Researcher: The target is the YlxR family protein from Actinomycetes: MVIRTCVGCRQRADKSTLVRVVARREGTEWSVLPDARGTLPGRGAYLHPSPECLDLAIRRRAFGRALRVEGRLTTDALGALFAQNQDQST

The starting nanobody, numbered sequentially along its chain, is: QVQLVESGGGLVQAGGSLRLSCAASERILSYYNVGWFRQAPGKEREFVAAIYSGDDSTDYADSVKGRFTISRDNNKNTISLQMNSLKPEDTAVYYCAAWLTTGPPRDTSGYFHWGQGTQVTVSS

The predicted pose of the binder on its target:
């Protein structure tokens, strides 16, 4: 069991319940993208795949710090992906 | 919205073959690990096969290795499971699944999107 902290809600969780995300430079901004296999190079951060934890991470500006990138960030890909994770988990 | 719809189930004689297909409602399926699980009456849902995001590496349950082949077609946004040399113990409802968490697929405690299932029945 490997424990990681969700950058949204700041709860410790089994890595197997979290999504690894990485930053990719795309033009003038960074895109935060999922790395479901966990094999993409670079600094990663971990996040519950829920809209609630994504919103918390955005409000706290956690991605720039966690991924060690500066400048404009977009999380549009994660927003689209996590929209369906609205069962009883918050 | 990720919705998954399975098709291709049915009744087949032992030794026969079936090809299951799973269509996704979103063209973003390439970000997901995808796979197949099955559940026989009175048993827990069990892992069958996965094809992983990024490198399309595959993983199979020992009970199906050499008989089943998973594939992904990102252009058609579908996942397929070719099932050969079918046995009566393969009888189950087969579920397509998609997930973003990095843990092993046999641990379904993470966030999984599930289809509604398709019945496969293998007669002696």
């Amino acid at each position: 069991m490997v424990i990681r902290t969700c950058v949204g809600c700041r709860q410790r969780a089994d890595k197997s319940t979290l999504v690894r995300v990485v930053a990719r430079r795309e033009g003038t901004e960074w895109s935060v993208l999922p790395d479901a296999r966990g094999t993409l190079p670079g600094r990663g951060a971990y996040l519950h795949p829920s809209p609630e934890c994504l919103d918390l991470a955005i409000r706290r500006r956690a991605f720039g710090r966690a991924l060690r990138v500066e400048g404009r960030l977009t999380t549009d890909a994660l927003g689209a992906l996590f929209a369906q994770n609205q069962d009883q988990s918050t | 919205q990720v919705q998954l719809v399975e098709s291709g189930g049915g009744l087949v004689q032992a030794g026969g073959s079936l090809r299951l297909s799973c269509a996704a409602s979103e063209r973003i399926l390439s970000y997901y690990n995808v796979g197949w699980f099955r559940q026989a009456p009175g048993k827990e849902r069990e892992f069958v096969a996965a094809i992983y995001s990024g490198d399309d590496s595959t993983d199979y349950a020992d009970s199906v290795k050499g008989r089943f082949t998973i594939s992904r077609d990102n252009n058609k946004n579908t996942i397929s499971l070719q099932m050969n040399s079918l046995k009566p113990e393969d009888t189950a409802v087969y579920y397509c699944a998609a997930w973003l968490t990095t843990g092993p697929p046999r641990d379904t405690s993470g966030y999984f999107h599930w289809g509604q299932g398709t019945q496969v029945t293998v007669s002696s």

All structures and binding outcomes here are predictions from modelled complexes, not measurements.

What does p.Thr101Asp/p.Thr102Asp do in the binder's CDR3?

Modeller: It is predicted to diminish binding sharply. Thr101 hydrogen-bonds to the backbone of target Ser16 and rests against Thr17 and Leu18, while Thr102 pairs backbone to backbone with target Leu18 and touches Ala36. The variant has no reliable pose, perhaps because adjacent carboxylates are costly to bury. The starting design remains the running best.

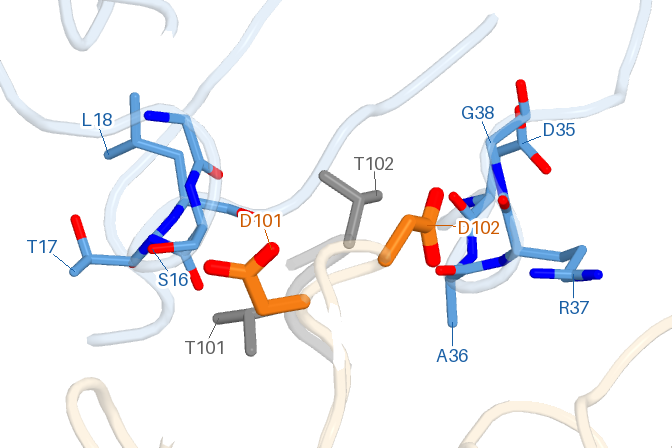
Close-up of p.Thr101Asp/p.Thr102Asp laid onto the earlier pose near target Ser16, Thr17, Leu18 and Ala36, with old side chains gray, new ones orange and target residues blue. In every panel, a dashed line is a polar contact in that particular model; a bond that most other predictions lack is treated as absent in the text.

Researcher: And p.Tyr31Val/p.Tyr32Val, in CDR1?

Modeller: Predicted binding is weaker. Both tyrosines lie against target Leu81, in a helix. Tyr31 also covers target Pro34, and Tyr32 hydrogen-bonds to the Leu81 backbone. Valines may be too short to span this surface, and their placement is uncertain.

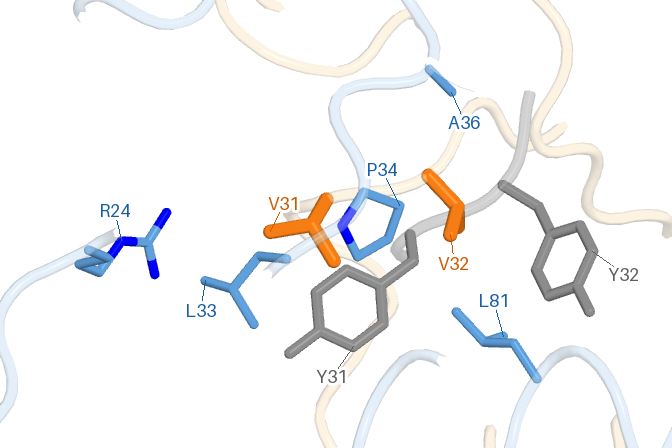
The p.Tyr31Val/p.Tyr32Val replacements beside target Pro34 and Leu81.

Researcher: How does p.Thr101Arg fare alone?

Modeller: It ranks far lower, with no dependable pose. Threonine offers a hydroxyl and a methyl group in little space, suiting its bond to target Ser16 and its fit against Thr17 and Leu18. A long, charged arginine probably cannot do the same.

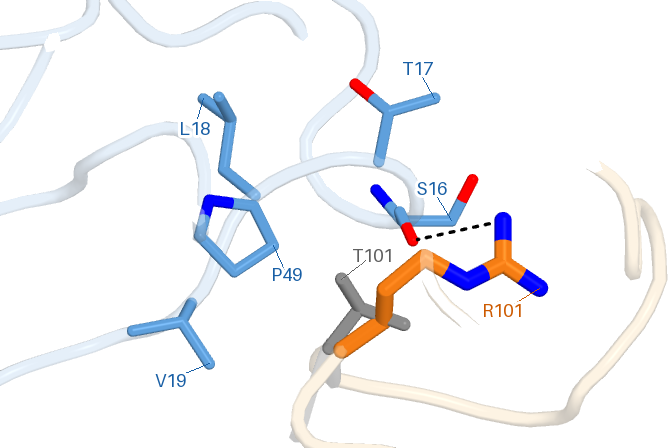
The p.Thr101Arg replacement near target Ser16, Thr17 and Leu18.

Researcher: What about p.Tyr32Ile/p.Tyr52Ser, spanning CDR1 and CDR2?

Modeller: Predicted binding is reduced. The variant gives up the ring against target Leu81 and the one against target Arg37, a loop residue. Either loss could matter, and the modelled complex is too uncertain to show new contacts.

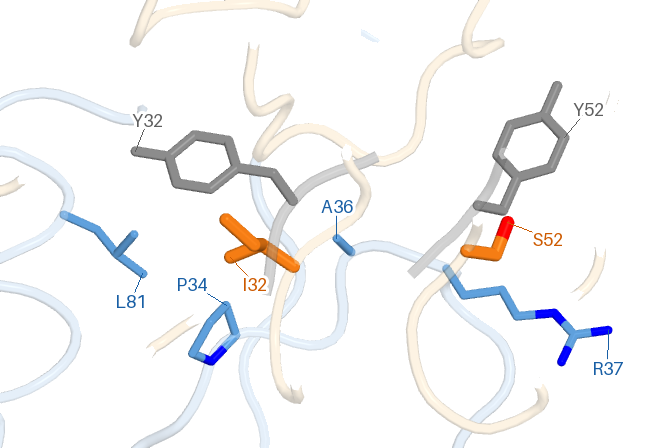
The p.Tyr32Ile/p.Tyr52Ser replacements with target Leu81 and Arg37.

Researcher: What happens with p.Gly103Ser/p.Phe112Leu in CDR3?

Modeller: The pair is predicted to boost binding and becomes the running best. Gly103 only grazes target Ser16, whereas Ser103 makes a backbone-to-backbone hydrogen bond with it. Phe112 has no stable target contact, and Leu112 brushes target Pro49 and Leu81. The pose shifts: binder His113 gains a hydrogen bond to the target's Leu81 backbone, while binder Leu100, Thr102 and Tyr111 loosen from target Leu81, Ala36 and Pro49, respectively. The backbone bonds may outweigh those losses, but neither replacement can be credited alone.

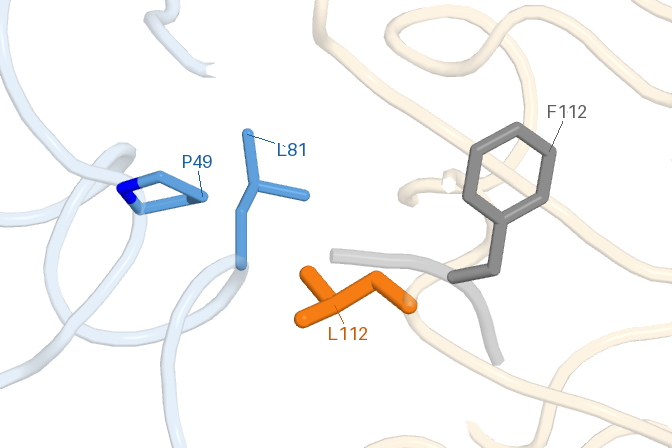
The p.Phe112Leu replacement near target Pro49 and Leu81.

Researcher: On that background, what about p.Tyr52Glu/p.Leu100Tyr, in CDR2 and CDR3?

Modeller: Predicted binding is much weaker, and no trustworthy pose emerges. Tyr52 lies against target Arg37, and Leu100 nestles against target Val19 and Phe82. Glutamate could in principle pair with the arginine, but it sacrifices the ring, and tyrosine may be too bulky and polar for leucine's hydrophobic site.

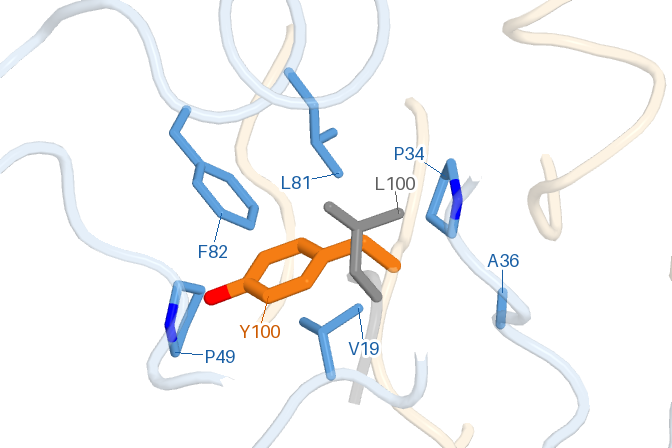
The p.Leu100Tyr replacement among target Val19, Pro34 and Phe82.

Researcher: And p.Leu100Val by itself?

Modeller: It is predicted to be very damaging. Val100 keeps target Val19 and touches Ala36 and Pro49, but loses Phe82. Hydrophobicity alone seems insufficient, since valine apparently lacks leucine's reach to the helix.

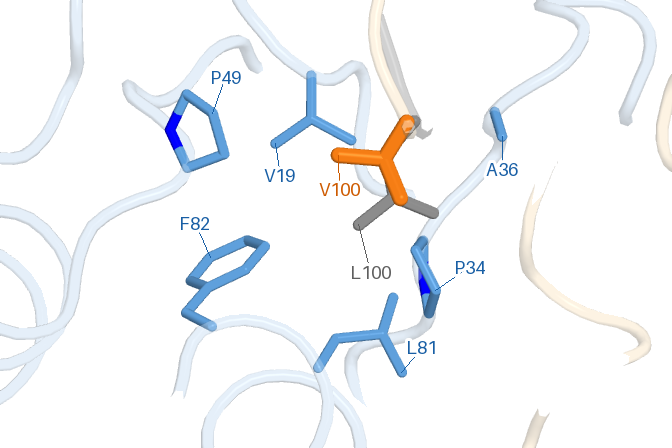
The p.Leu100Val replacement with target Val19, Ala36, Pro49 and Phe82.

Researcher: How does p.Tyr31Thr/p.Tyr32Ser compare?

Modeller: It ranks far below the running best, without a credible pose. Tyr31 bridges the target's strand residues Leu33 and Pro34 to Leu81, which Tyr32 also touches and hydrogen-bonds. The new residues retain hydroxyls but probably leave this nonpolar patch poorly covered.

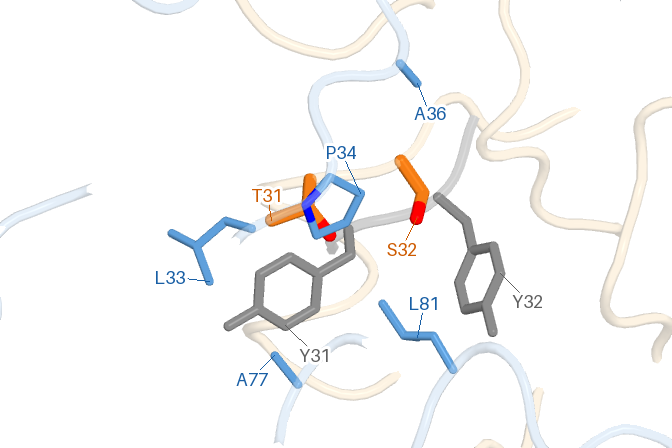
The p.Tyr31Thr/p.Tyr32Ser replacements facing target Leu33, Pro34 and Leu81.

Researcher: What comes of p.Ile28Asn/p.Tyr52Phe, in CDR1 and CDR2?

Modeller: Predicted binding is greatly reduced. Ile28 leans on target Leu81, whereas Asn28 finds no lasting partner. Phe52 meets target Arg37 just as tyrosine does. That points toward the lost hydrophobic contact at 28, though the pair leaves the cause unproven.

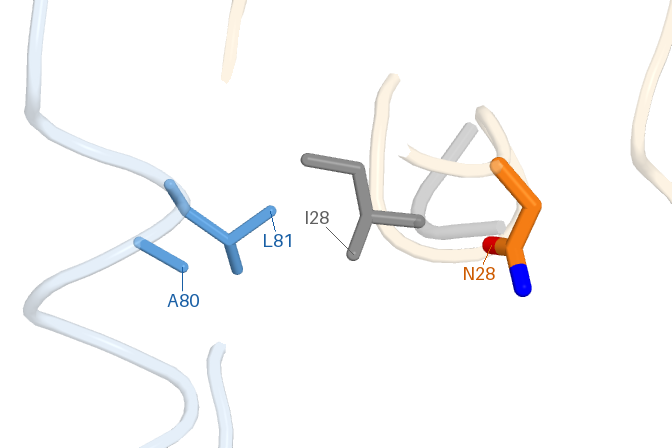
The p.Ile28Asn replacement near target Ala80 and Leu81.

Researcher: What does p.Tyr32Phe do?

Modeller: It is predicted to be advantageous and joins the running best. The ring stays against target Leu81, although the hydrogen bond to that backbone disappears. Binder Val2 and Leu100 now also touch Leu81, and binder Thr101 reaches target Val19. Removing the hydroxyl may let the surfaces settle closer, which seems worth more than the bond.

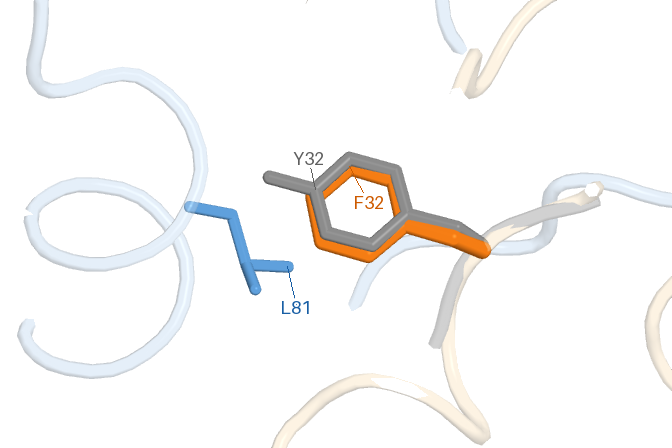
The p.Tyr32Phe replacement beside target Leu81.

Researcher: And p.Ile28Phe/p.Thr102Ser on top of that?

Modeller: Predicted binding is improved, so both are carried forward. Phe28 covers target Ala80 as well as the Leu81 that isoleucine touches. Position 102 remains peripheral: threonine skims target Lys15, Ser16 and Ala36, and serine skims Lys15, Ser16 and Leu18. Binder Leu100 loses target Leu81. Broader coverage of the helix is a plausible reason, but serine may contribute too.

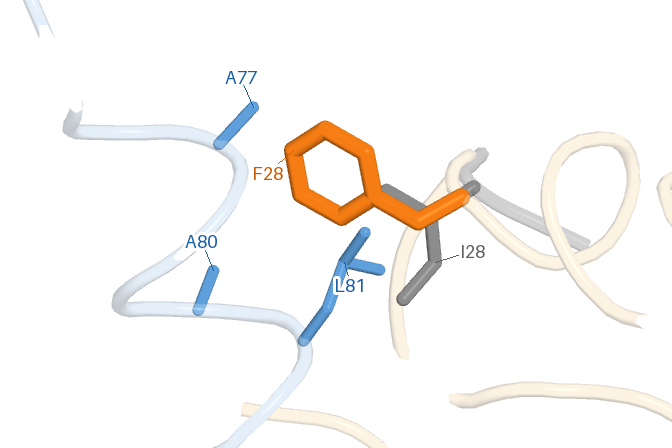
The p.Ile28Phe replacement with target Ala77, Ala80 and Leu81.

Researcher: How about p.Tyr31Thr/p.Thr101Gln?

Modeller: This variant ranks much lower. Thr31 retains target Leu81 but loses Leu33 and Pro34. Gln101 touches target Ser16 and Thr17, without threonine's hydrogen bond or its contacts with Leu18 and Val19. Binder Gln1, Val2 and Phe28 also slip from target Ala83, Leu81 and Ala80, respectively, suggesting a generally looser fit.

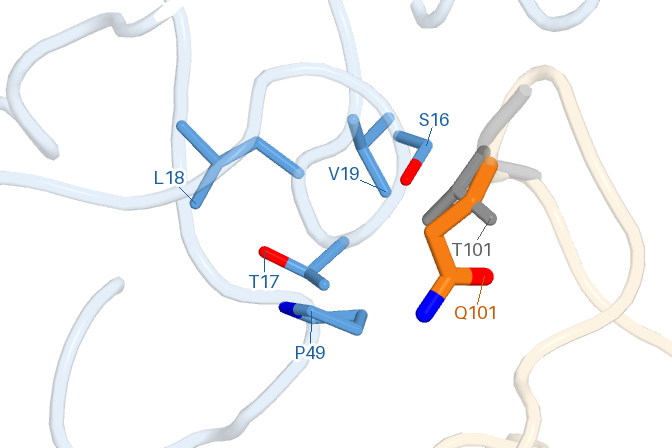
The p.Thr101Gln replacement near target Ser16, Thr17, Leu18 and Val19.

Researcher: What is the effect of p.Leu100Phe?

Modeller: It is predicted to diminish binding severely. Leucine now touches target Val19, Pro34 and Phe82, while phenylalanine keeps only Val19. Binder Ser103 loses its bond to target Ser16, and binder Thr101 and Gln1 lose target Val19 and Ala83. With smaller valine also faring poorly, this site appears to select for leucine's shape.

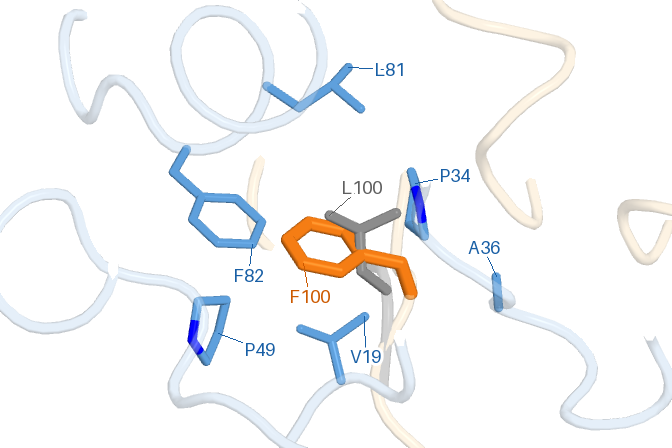
The p.Leu100Phe replacement among target Val19, Pro34 and Phe82.

Researcher: And p.Phe32Tyr/p.Ser57Arg, in CDR1 and CDR2?

Modeller: Predicted binding is far weaker. Tyr32 keeps the ring on target Leu81 and restores the backbone hydrogen bond, but reverses a replacement favored on its own. Ser57 hydrogen-bonds to target Arg37, whereas Arg57 puts a positive charge beside it. Repulsion probably adds to the cost.

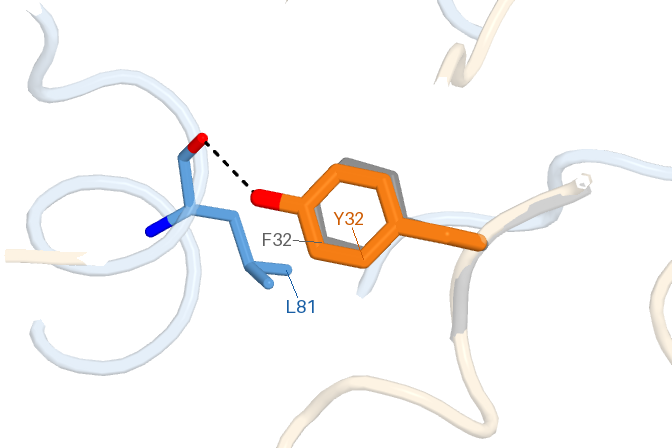
The p.Phe32Tyr replacement beside target Leu81.

Researcher: What about p.Ser102Gln/p.Leu112Val in CDR3?

Modeller: The pair is predicted to be highly damaging. Unlike the lightly engaged serine, Gln102 rests on target Lys15 and hydrogen-bonds to the backbones of Leu18, Asp35 and Ala36. Leu112 by now touches target Pro49 and Phe82, and valine keeps only Pro49. Binder Leu100 regains target Leu81, binder Thr101 trades target Val19 for Pro49, and binder Gln1 leaves target Ala83. Losing Phe82 may matter, but these mixed changes do not clearly explain so large a drop.

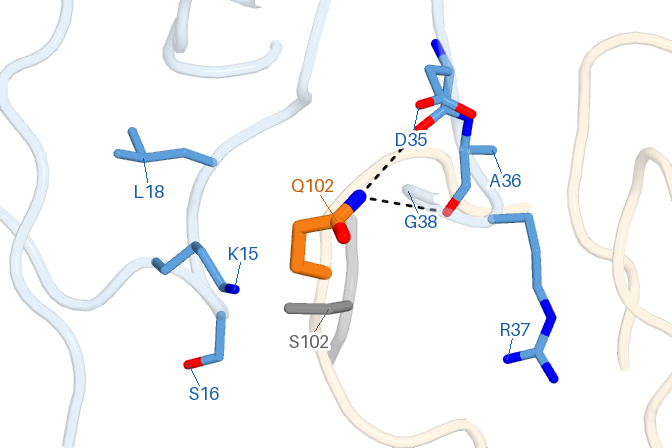
The p.Ser102Gln replacement with target Lys15, Leu18, Asp35 and Ala36.

Researcher: How does p.Phe28His/p.Tyr31Gln fare?

Modeller: It ranks lower. His28 keeps target Leu81 but loses Ala80, and Gln31 keeps target Pro34 and Leu81 but loses Leu33. Binder Leu100 also leaves target Pro34. These smaller, more polar residues seem to cover the nonpolar surface less fully.

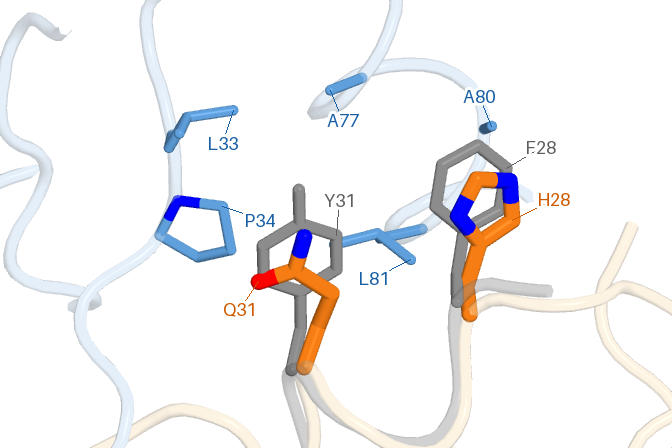
The p.Phe28His/p.Tyr31Gln replacements near target Leu33, Pro34, Ala80 and Leu81.

Researcher: And p.Phe28Trp/p.Ser53Trp, in CDR1 and CDR2?

Modeller: Predicted binding is markedly reduced. Trp28 adds target Ala77 to Ala80 and Leu81. Ser53 has only glancing contact with target Ala36 and Arg37, and Trp53 lies against Leu40 instead. Binder Leu100 gains target Leu81, while binder Thr101 loses target Val19. The mostly added contacts do not account for the result, though bulky rings might strain the fit.

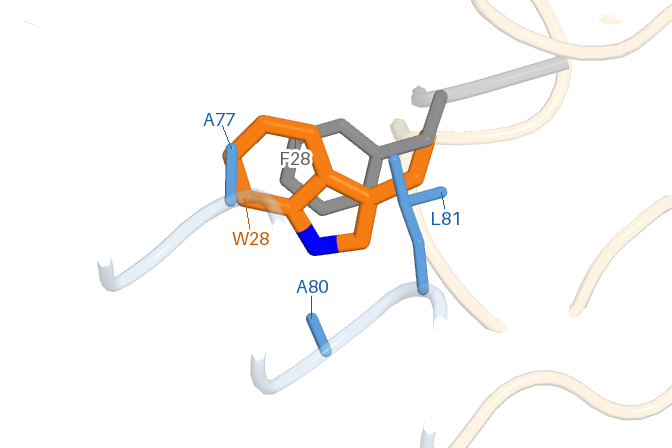
The p.Phe28Trp replacement with target Ala77, Ala80 and Leu81.

Researcher: What does p.Phe32Leu/p.Asp55Leu do in those same loops?

Modeller: It ranks far lower. Leu32 still touches target Leu81, but Leu55 has no persistent contact, whereas Asp55 lies against target Arg37 and forms a salt bridge with it. Binder Phe28 gains target Ala77, and binder Thr101 again loses target Val19. The missing charge pair is a likely cause, although losing the ring at 32 may also count.

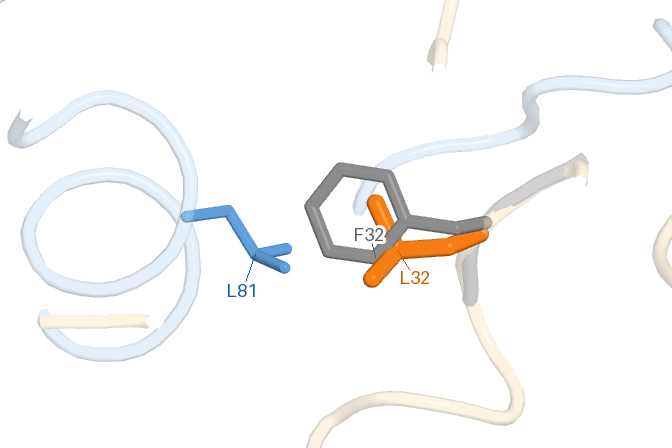
The p.Phe32Leu replacement beside target Leu81.

Researcher: Which design comes out best overall?

Modeller: The one carrying p.Ile28Phe/p.Tyr32Phe/p.Thr102Ser/p.Gly103Ser/p.Phe112Leu. Its predicted binding is far stronger than the starting design's, and its interface is confidently modelled.

Its sequence is: QVQLVESGGGLVQAGGSLRLSCAASERFLSYFNVGWFRQAPGKEREFVAAIYSGDDSTDYADSVKGRFTISRDNNKNTISLQMNSLKPEDTAVYYCAAWLTSSPPRDTSGYLHWGQGTQVTVSS

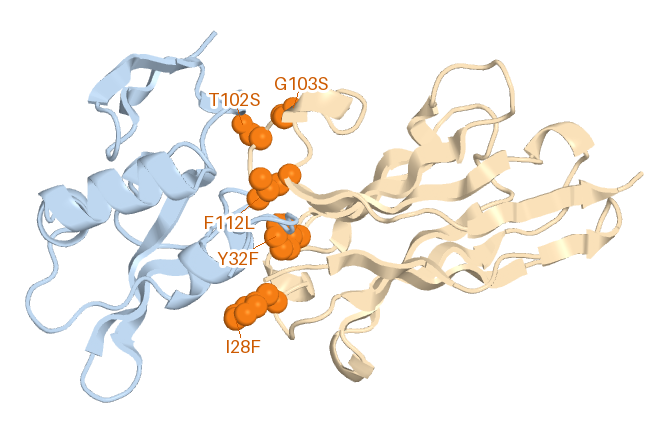
The whole final complex, with the target pale blue, the binder pale orange and side chains that differ from the start as orange spheres.

Researcher: So what does this target want from a binder?

Modeller: The predictions favor aromatic cover around target Leu81, from binder Phe28, Tyr31 and Phe32, with Tyr31 extending to target Leu33 and Pro34. At 32, phenylalanine is preferred to tyrosine despite the lost hydrogen bond.

In CDR3, they favor leucine at 100 against target Val19, Pro34 and Phe82, and compact threonine at 101, bonded to the target's Ser16 backbone. Ser103 also bonds to that backbone, Leu112 meets target Pro49 and Phe82, and His113 bonds to the target's Leu81 backbone. Around target Arg37, the favored design keeps a ring at 52, a negative charge at 55 and a small hydrogen-bonding residue at 57.

The predictions argue against valine or aromatic rings at 100 and long or charged residues at 101. From paired replacements, and so less certainly, they also discourage small or polar substitutes for the CDR1 rings, a positive charge beside target Arg37 and the loss of its salt bridge. Extra bulk or hydrogen bonds do not by themselves ensure stronger predicted binding.